A tryptophan sits in a glutamate-rich helix of the target, an EthD family reductase, its large aromatic ring flanked along the chain by acidic and small nonpolar side chains.

The target's sequence is: MIKLTFVFRRPKHIADFEEHWANEFVPLVEQLPGLCRVSVAVVIGEPSGPSNFYKLHELYFSDRAALDAALASAQGVQAEQLLKTFAADITTLLFSEHFEEDVRAGTTV

The starting design is a 73-residue minibinder: MVRIYAVMRKTDDPEESERRRDRLLEIFREHGLDAESVLMEDGEGAYFYSFDGESPDEEAADARDEIIDFARQ

This is the structural model for those sequences.
């Protein structure tokens, strides 16, 4: 699978970030064509202590063509424009190939 | 399965903020949703909610719209 990862650093104003992210951004990105899977992780720290990273929001697509089509869609353009209004300075976007294997799923029912 | 995230700001009136929280939770129940995280306070005067449901896709979209519209008031 191919995934798009939003790596959010710690916002200056968490409630403002969360309001835009939860109430506006999430509903919009969940309408992206070809979206297969979503995962959200809230960072709780690093081994050294507190982290400058805050949240990982990941969108999964079947292949690169599906990701490209989603980004080029009306919803994808709108989502990018919205993201810039509330998180441009704290967001890194990553494209990655995603592989996963359950260590327990293949040997027992 | 559907996951709905919503954020509702606290007001300056603690009793009103609590009434709004209780009403939001009632909206979740009306749509058959169980709030996974009922109350989170971030020190900036907001409540954060996330929850899972097994509503059909059409009902999930309607529920999301109602919940978010209420949270924005």
């Amino acid at each position: 699978m191919i995934k798009l990862t939003f790596v959010f650093r710690r916002p200056k104003h968490i409630a403002d970030f969360e309001e835009h992210w939860a109430n506006e951004f999430v509903p919009l990105v969940e309408q992206l064509p070809g979206l297969c899977r979503v995962s959200v992780a809230v960072v709780i720290g690093e081994p050294s202590g507190p982290s400058n990273f805050y949240k990982l929001h990941e969108l999964y697509f079947s292949d690169r063509a599906a990701l490209d089509a989603a980004l080029a869609s009306a919803q994808g353009v709108q989502a990018e424009q919205l993201l810039k209004t509330f998180a441009a300075d704290i967001t890194t976007l990553l494209f990655s190939e995603h592989f996963e294997e359950d260590v327990r799923a293949g040997t027992t029912v | 399965m559907v996951r709905i995230y919503a954020v509702m700001r606290k007001t300056d009136d603690p009793e009103e903020s609590e009434r709004r929280r209780d009403r939001l939770l009632e909206i979740f129940r009306e749509h058959g949703l169980d709030a996974e995280s009922v109350l989170m306070e971030d020190g900036e005067g907001a409540y954060f909610y996330s929850f899972d449901g097994e509503s059909p896709d059409e009902e999930a979209a309607d529920a999301r719209d109602e919940i978010i519209d209420f949270a924005r008031q």

Every structure here is computed, and every gain or loss in binding is a prediction rather than a measurement. Substitutions are always in the binder, and each trial starts from the best design so far, the incumbent.

What does A6I+R64Y+R72N do, enlarging an alanine on the first strand and removing two arginines from the second helix? It scores below the starting design. Neither design can be placed reliably on the target, so contacts offer no explanation.

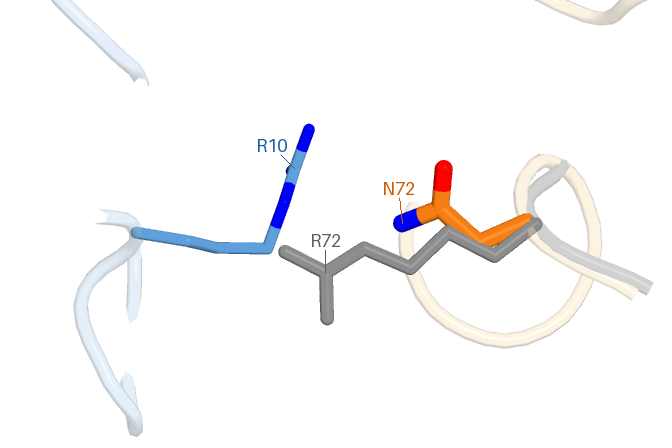
R72N near target R10, with the old binder laid onto the new pose, the old side chain in gray, the new in orange and the target residue in blue. Only one of the repeated predictions is pictured each time, with dashes for its possible hydrogen bonds; some don't hold up in repeat predictions, and the text doesn't count them.

How does E41R, a charge reversal on the second strand, fare? The calculation disfavors it, and the binder's position remains uncertain.

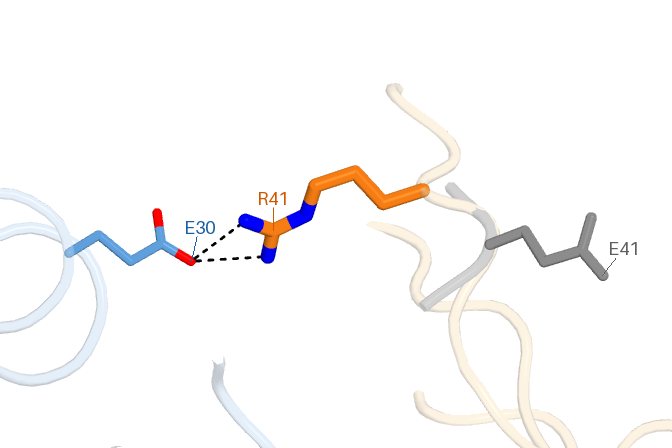
E41R near target E30, with the old binder laid onto the new pose.

What about R9K, on the first strand? It scores below the incumbent. Lysine keeps the positive charge without arginine's broad hydrogen-bonding group, but there is no dependable pose to show whether that matters.

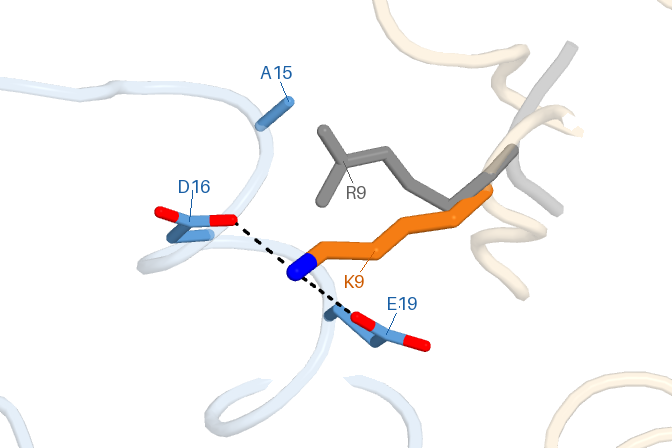
R9K with target A15, D16 and E19.

Does V7L, a longer nonpolar side chain on the same strand, make a difference? It is disfavored. Valine generally suits strands better than leucine, a possible reason, though neither design has a settled interface.

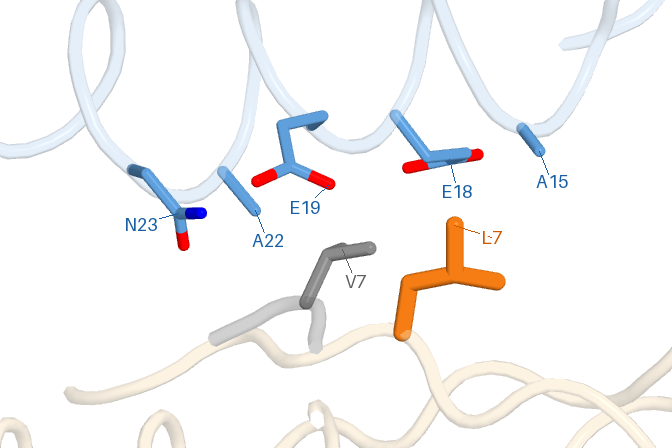
V7L with target A15, E18, E19, A22 and N23.

What happens when A6R puts a long, charged side chain on the first strand? The variant scores below the incumbent, again with no trustworthy contacts to interpret.

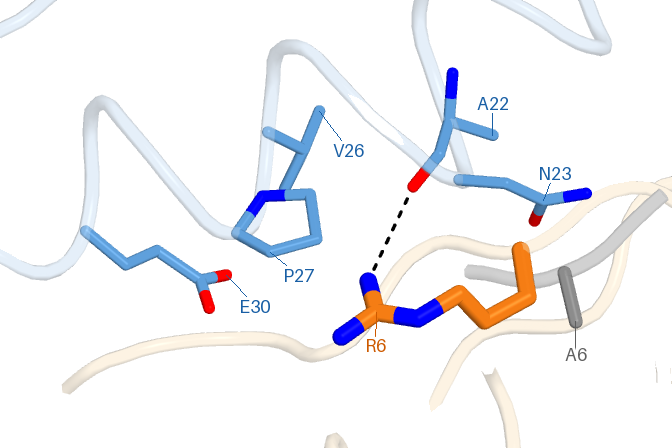
A6R with target A22, N23, V26, P27 and E30.

How does A6T+D42M+I68T do, spanning the first strand, second strand and second helix? The calculation disfavors the set, and the starting design stays. The pose is still unresolved, and no single substitution can be blamed.

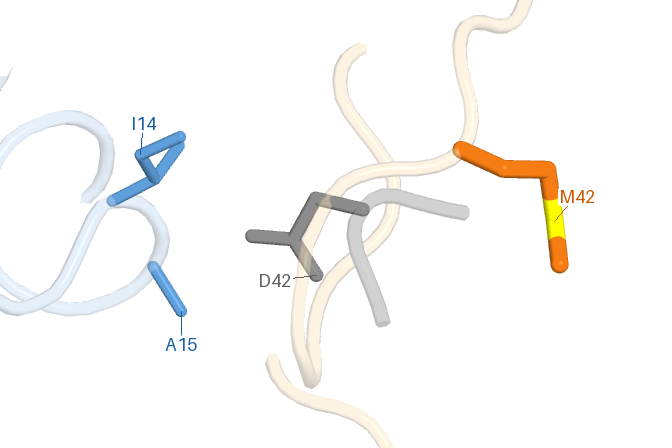
D42M with target I14 and A15.

What comes of F28Y, which adds a hydroxyl to a ring in the first helix? It scores above the starting design and becomes the incumbent. The binder now has a credible pose, yet its Y28 makes no lasting contact with the target. The effect may be indirect, perhaps through the binder's own fold.

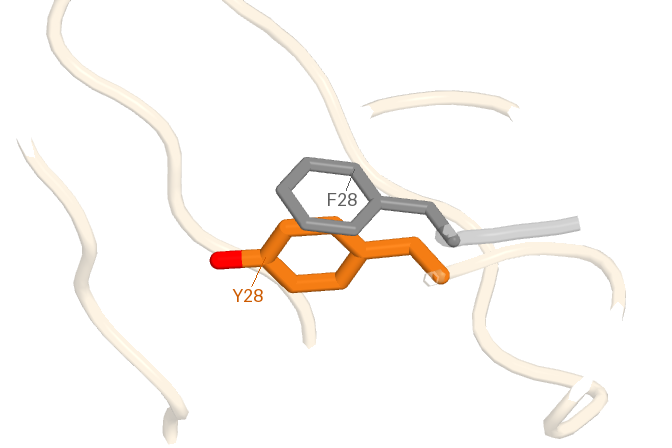
F28Y, with no target residue close enough to draw.

Where does K10A+M40R+A46N lead, changing a loop and the second and third strands? It scores far above the incumbent, and all three substitutions are carried forward. Binder M40 has no consistent partner, whereas R40 forms a salt bridge with target E18 and a hydrogen bond to target Y54. Arginine's long reach and charged, hydrogen-donating tip suit that pairing of carboxylate and hydroxyl. Binder position 10 stays out of steady contact, and position 46 only grazes target A15 before and after. R40 is therefore the likeliest contributor, though the trial does not isolate it.

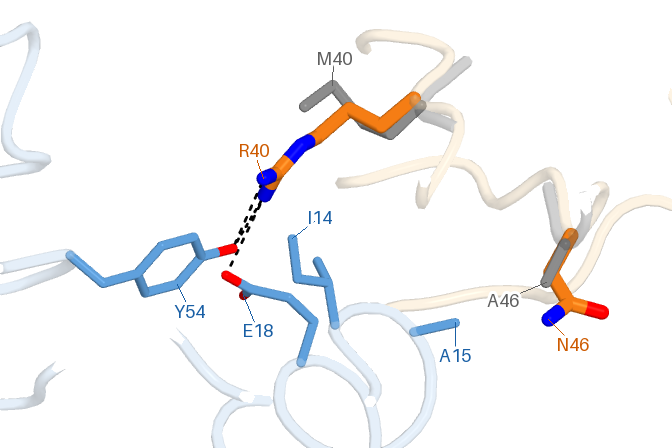
M40R+A46N with target I14, A15, E18 and Y54.

What does R9N do to the first strand of this new incumbent? It is strongly disfavored. Binder R9 rests against target A15 and forms salt bridges with target D16 and E19; with asparagine, the binder has no reliable placement. A short, neutral amide probably lacks both the reach and the charge for these acids.

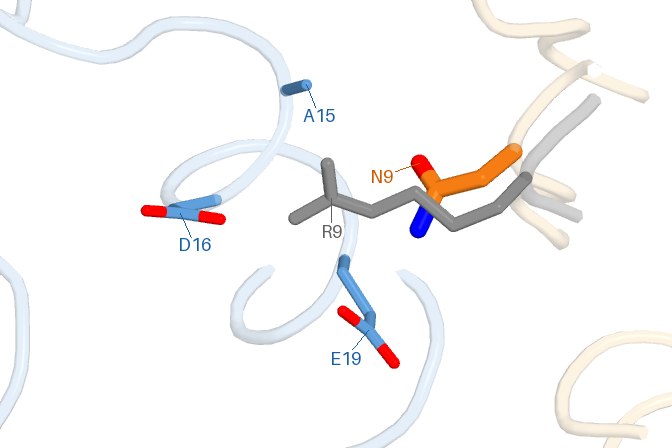
R9N with target A15, D16 and E19.

And Y47R, exchanging a ring for a positive charge on the third strand? The calculation favors it, and it is kept. Neither side chain steadily touches the target, but nearby binder contacts shift. D42 trades packing against target A15 for a hydrogen bond to that residue's backbone, E44 settles against target H13, and N46 now packs against target A15. The benefit may come from this adjusted fit, or from general attraction to an acidic surface.

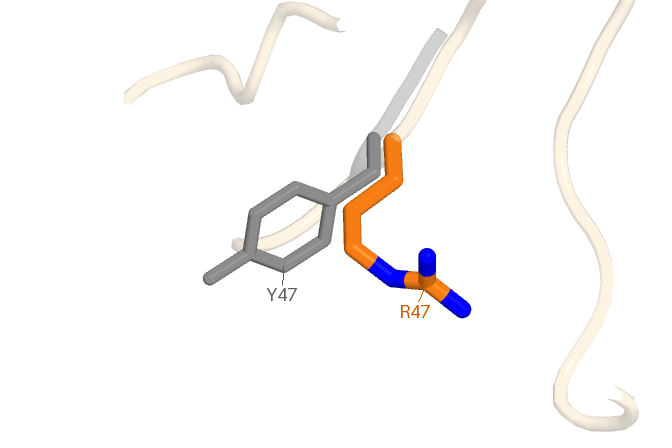
Y47R, with no target residue close enough to draw.

How does V7N fare, making a first-strand side chain polar at similar size? It scores far below the incumbent. Binder V7 lies against target E18, E19 and A22, and its backbone hydrogen-bonds to target N23. Asparagine keeps all of these except the contact with A22. Binder Y5 also loses its packing against target A22, as does binder N46 against target A15. A compact nonpolar side chain seems to help seat the sheet on the target helix.

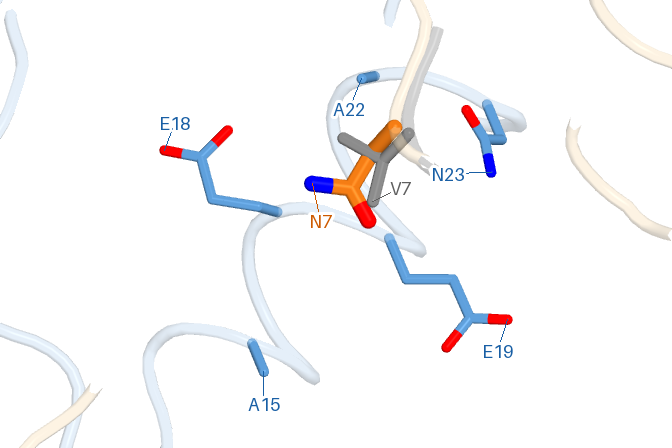
V7N with target A15, E18, E19, A22 and N23.

What follows from R72H, near the end of the second helix? The calculation disfavors it. Binder R72 forms a salt bridge with target E24, while histidine leans on target N23 instead, and binder I68 loses its packing against target P27. Being shorter and mostly uncharged, histidine is probably a poorer partner for the glutamate.

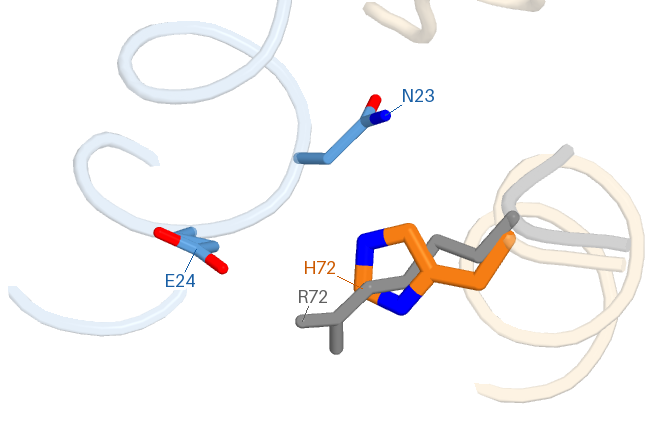
R72H with target N23 and E24.

What if D42W replaces a small acid on the second strand with the largest aromatic side chain? The result scores far below the incumbent. Binder D42 fits against target I14 and hydrogen-bonds to the backbone of target A15, whereas the variant has no dependable pose. Tryptophan cannot accept a hydrogen bond as aspartate does, and may also crowd the spot.

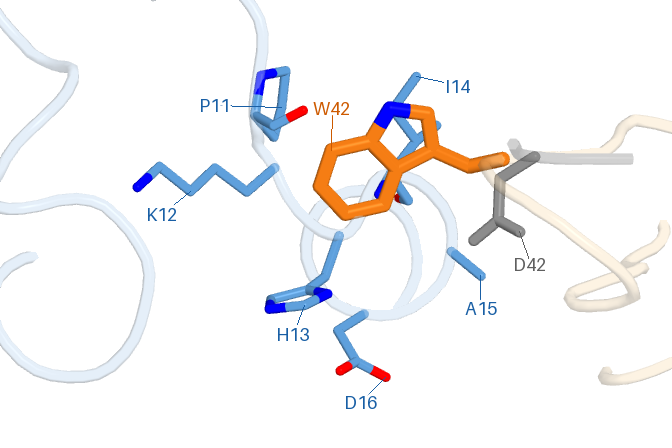
D42W, laid onto the earlier design's pose, with target P11 through D16.

Does D42Y, with a smaller ring and a hydroxyl, behave differently? It too is strongly disfavored. The binder adopts another pose, in which Y42 lies against target W21, V26, V38 and V40 and hydrogen-bonds to target E30. These nonpolar partners suit a tyrosine, but apparently do not compensate for leaving the arrangement that puts D42 beside target I14 and A15.

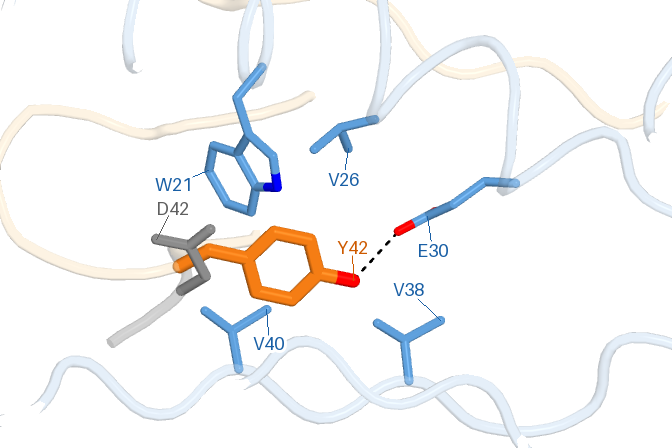
D42Y with target W21, V26, E30, V38 and V40, the old binder laid onto the new pose.

What is the effect of Y5E+R9I+D42I, redistributing charge across the first two strands? It scores far below the incumbent, and the pose becomes uncertain. The set removes the ring of binder Y5 from target W21, A22, V26 and V40, offering that nonpolar patch an acid. The isoleucines can reproduce neither the salt bridges of binder R9 nor the hydrogen bond of binder D42. Any of these losses could contribute.

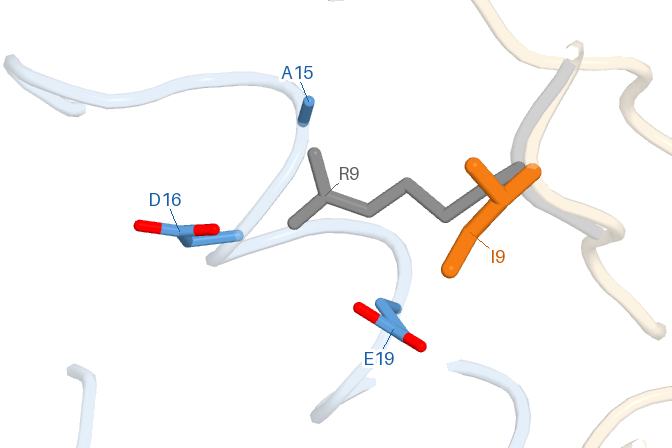
R9I, laid onto the earlier design's pose, with target A15, D16 and E19.

How does R9Y do, offering a large side chain with a polar tip? The calculation strongly disfavors it. Arginine's packing against target A15 and salt bridges to target D16 and E19 give way to an unresolved interface. Bulk and a hydroxyl appear to be no replacement for arginine's charged group.

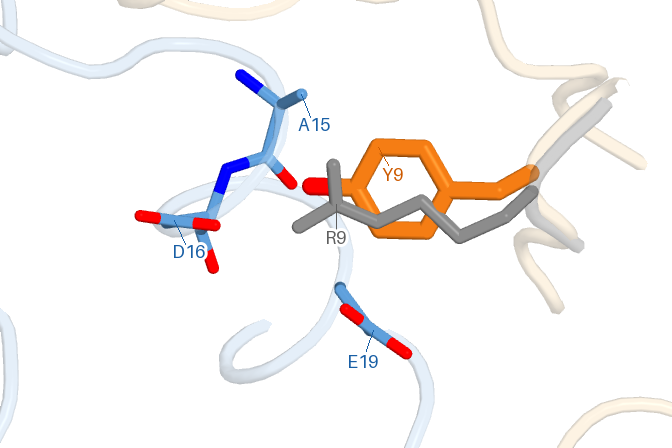
R9Y, laid onto the earlier design's pose, with target A15, D16 and E19.

What about R40K+N46W+R64H, across the sheet and the second helix? This variant scores far below the incumbent and cannot be placed with confidence. In the incumbent, R40 engages target E18 and Y54, N46 sits against target A15, and R64 lies on target P27 while forming a salt bridge with target E30. Lysine offers less varied hydrogen bonding, tryptophan may be too bulky, and histidine gives up reach and most of the charge, but their effects cannot be separated.

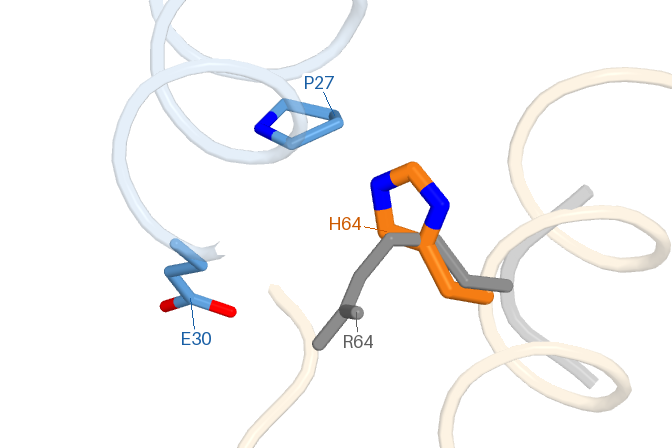
R64H, laid onto the earlier design's pose, with target P27 and E30.

The best design overall carries K10A+F28Y+M40R+A46N+Y47R. It scores far above the start and has a confidently predicted interface.

Its sequence is: MVRIYAVMRATDDPEESERRRDRLLEIYREHGLDAESVLREDGEGNRFYSFDGESPDEEAADARDEIIDFARQ

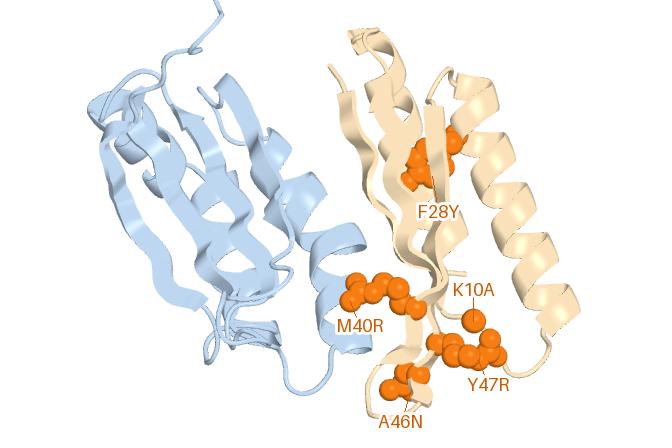
The whole final complex, with the target in pale blue, the binder in pale orange and side chains that differ from the start as orange spheres.

Against this target, the predictions favor a binder that meets the acidic helical surface with arginines: R9 for target D16 and E19, R40 for target E18 and Y54, R64 for target E30, and R72 for target E24. Single substitutions support this most directly at binder positions 9 and 72. At position 9 even lysine is disfavored, although that comparison comes before any reliable pose.

Between the charges, the predictions favor close nonpolar packing: an aromatic Y5 on the patch around target W21, a compact V7 against target A22, F48 against target I14, A15 and E18, and I68 against target N23 and P27. Beside target H13, I14 and A15, the favored binder residues are polar and modest in size: D42, E44 and N46. Several of these roles rest on modelled contacts rather than isolated substitutions. Binder Y28 and R47 are also favored, despite having no steady target contact.

By these predictions, the things to avoid in the binder are shortening or neutralizing the interface arginines, trading V7 for a polar or longer side chain, and putting a large aromatic ring at position 42.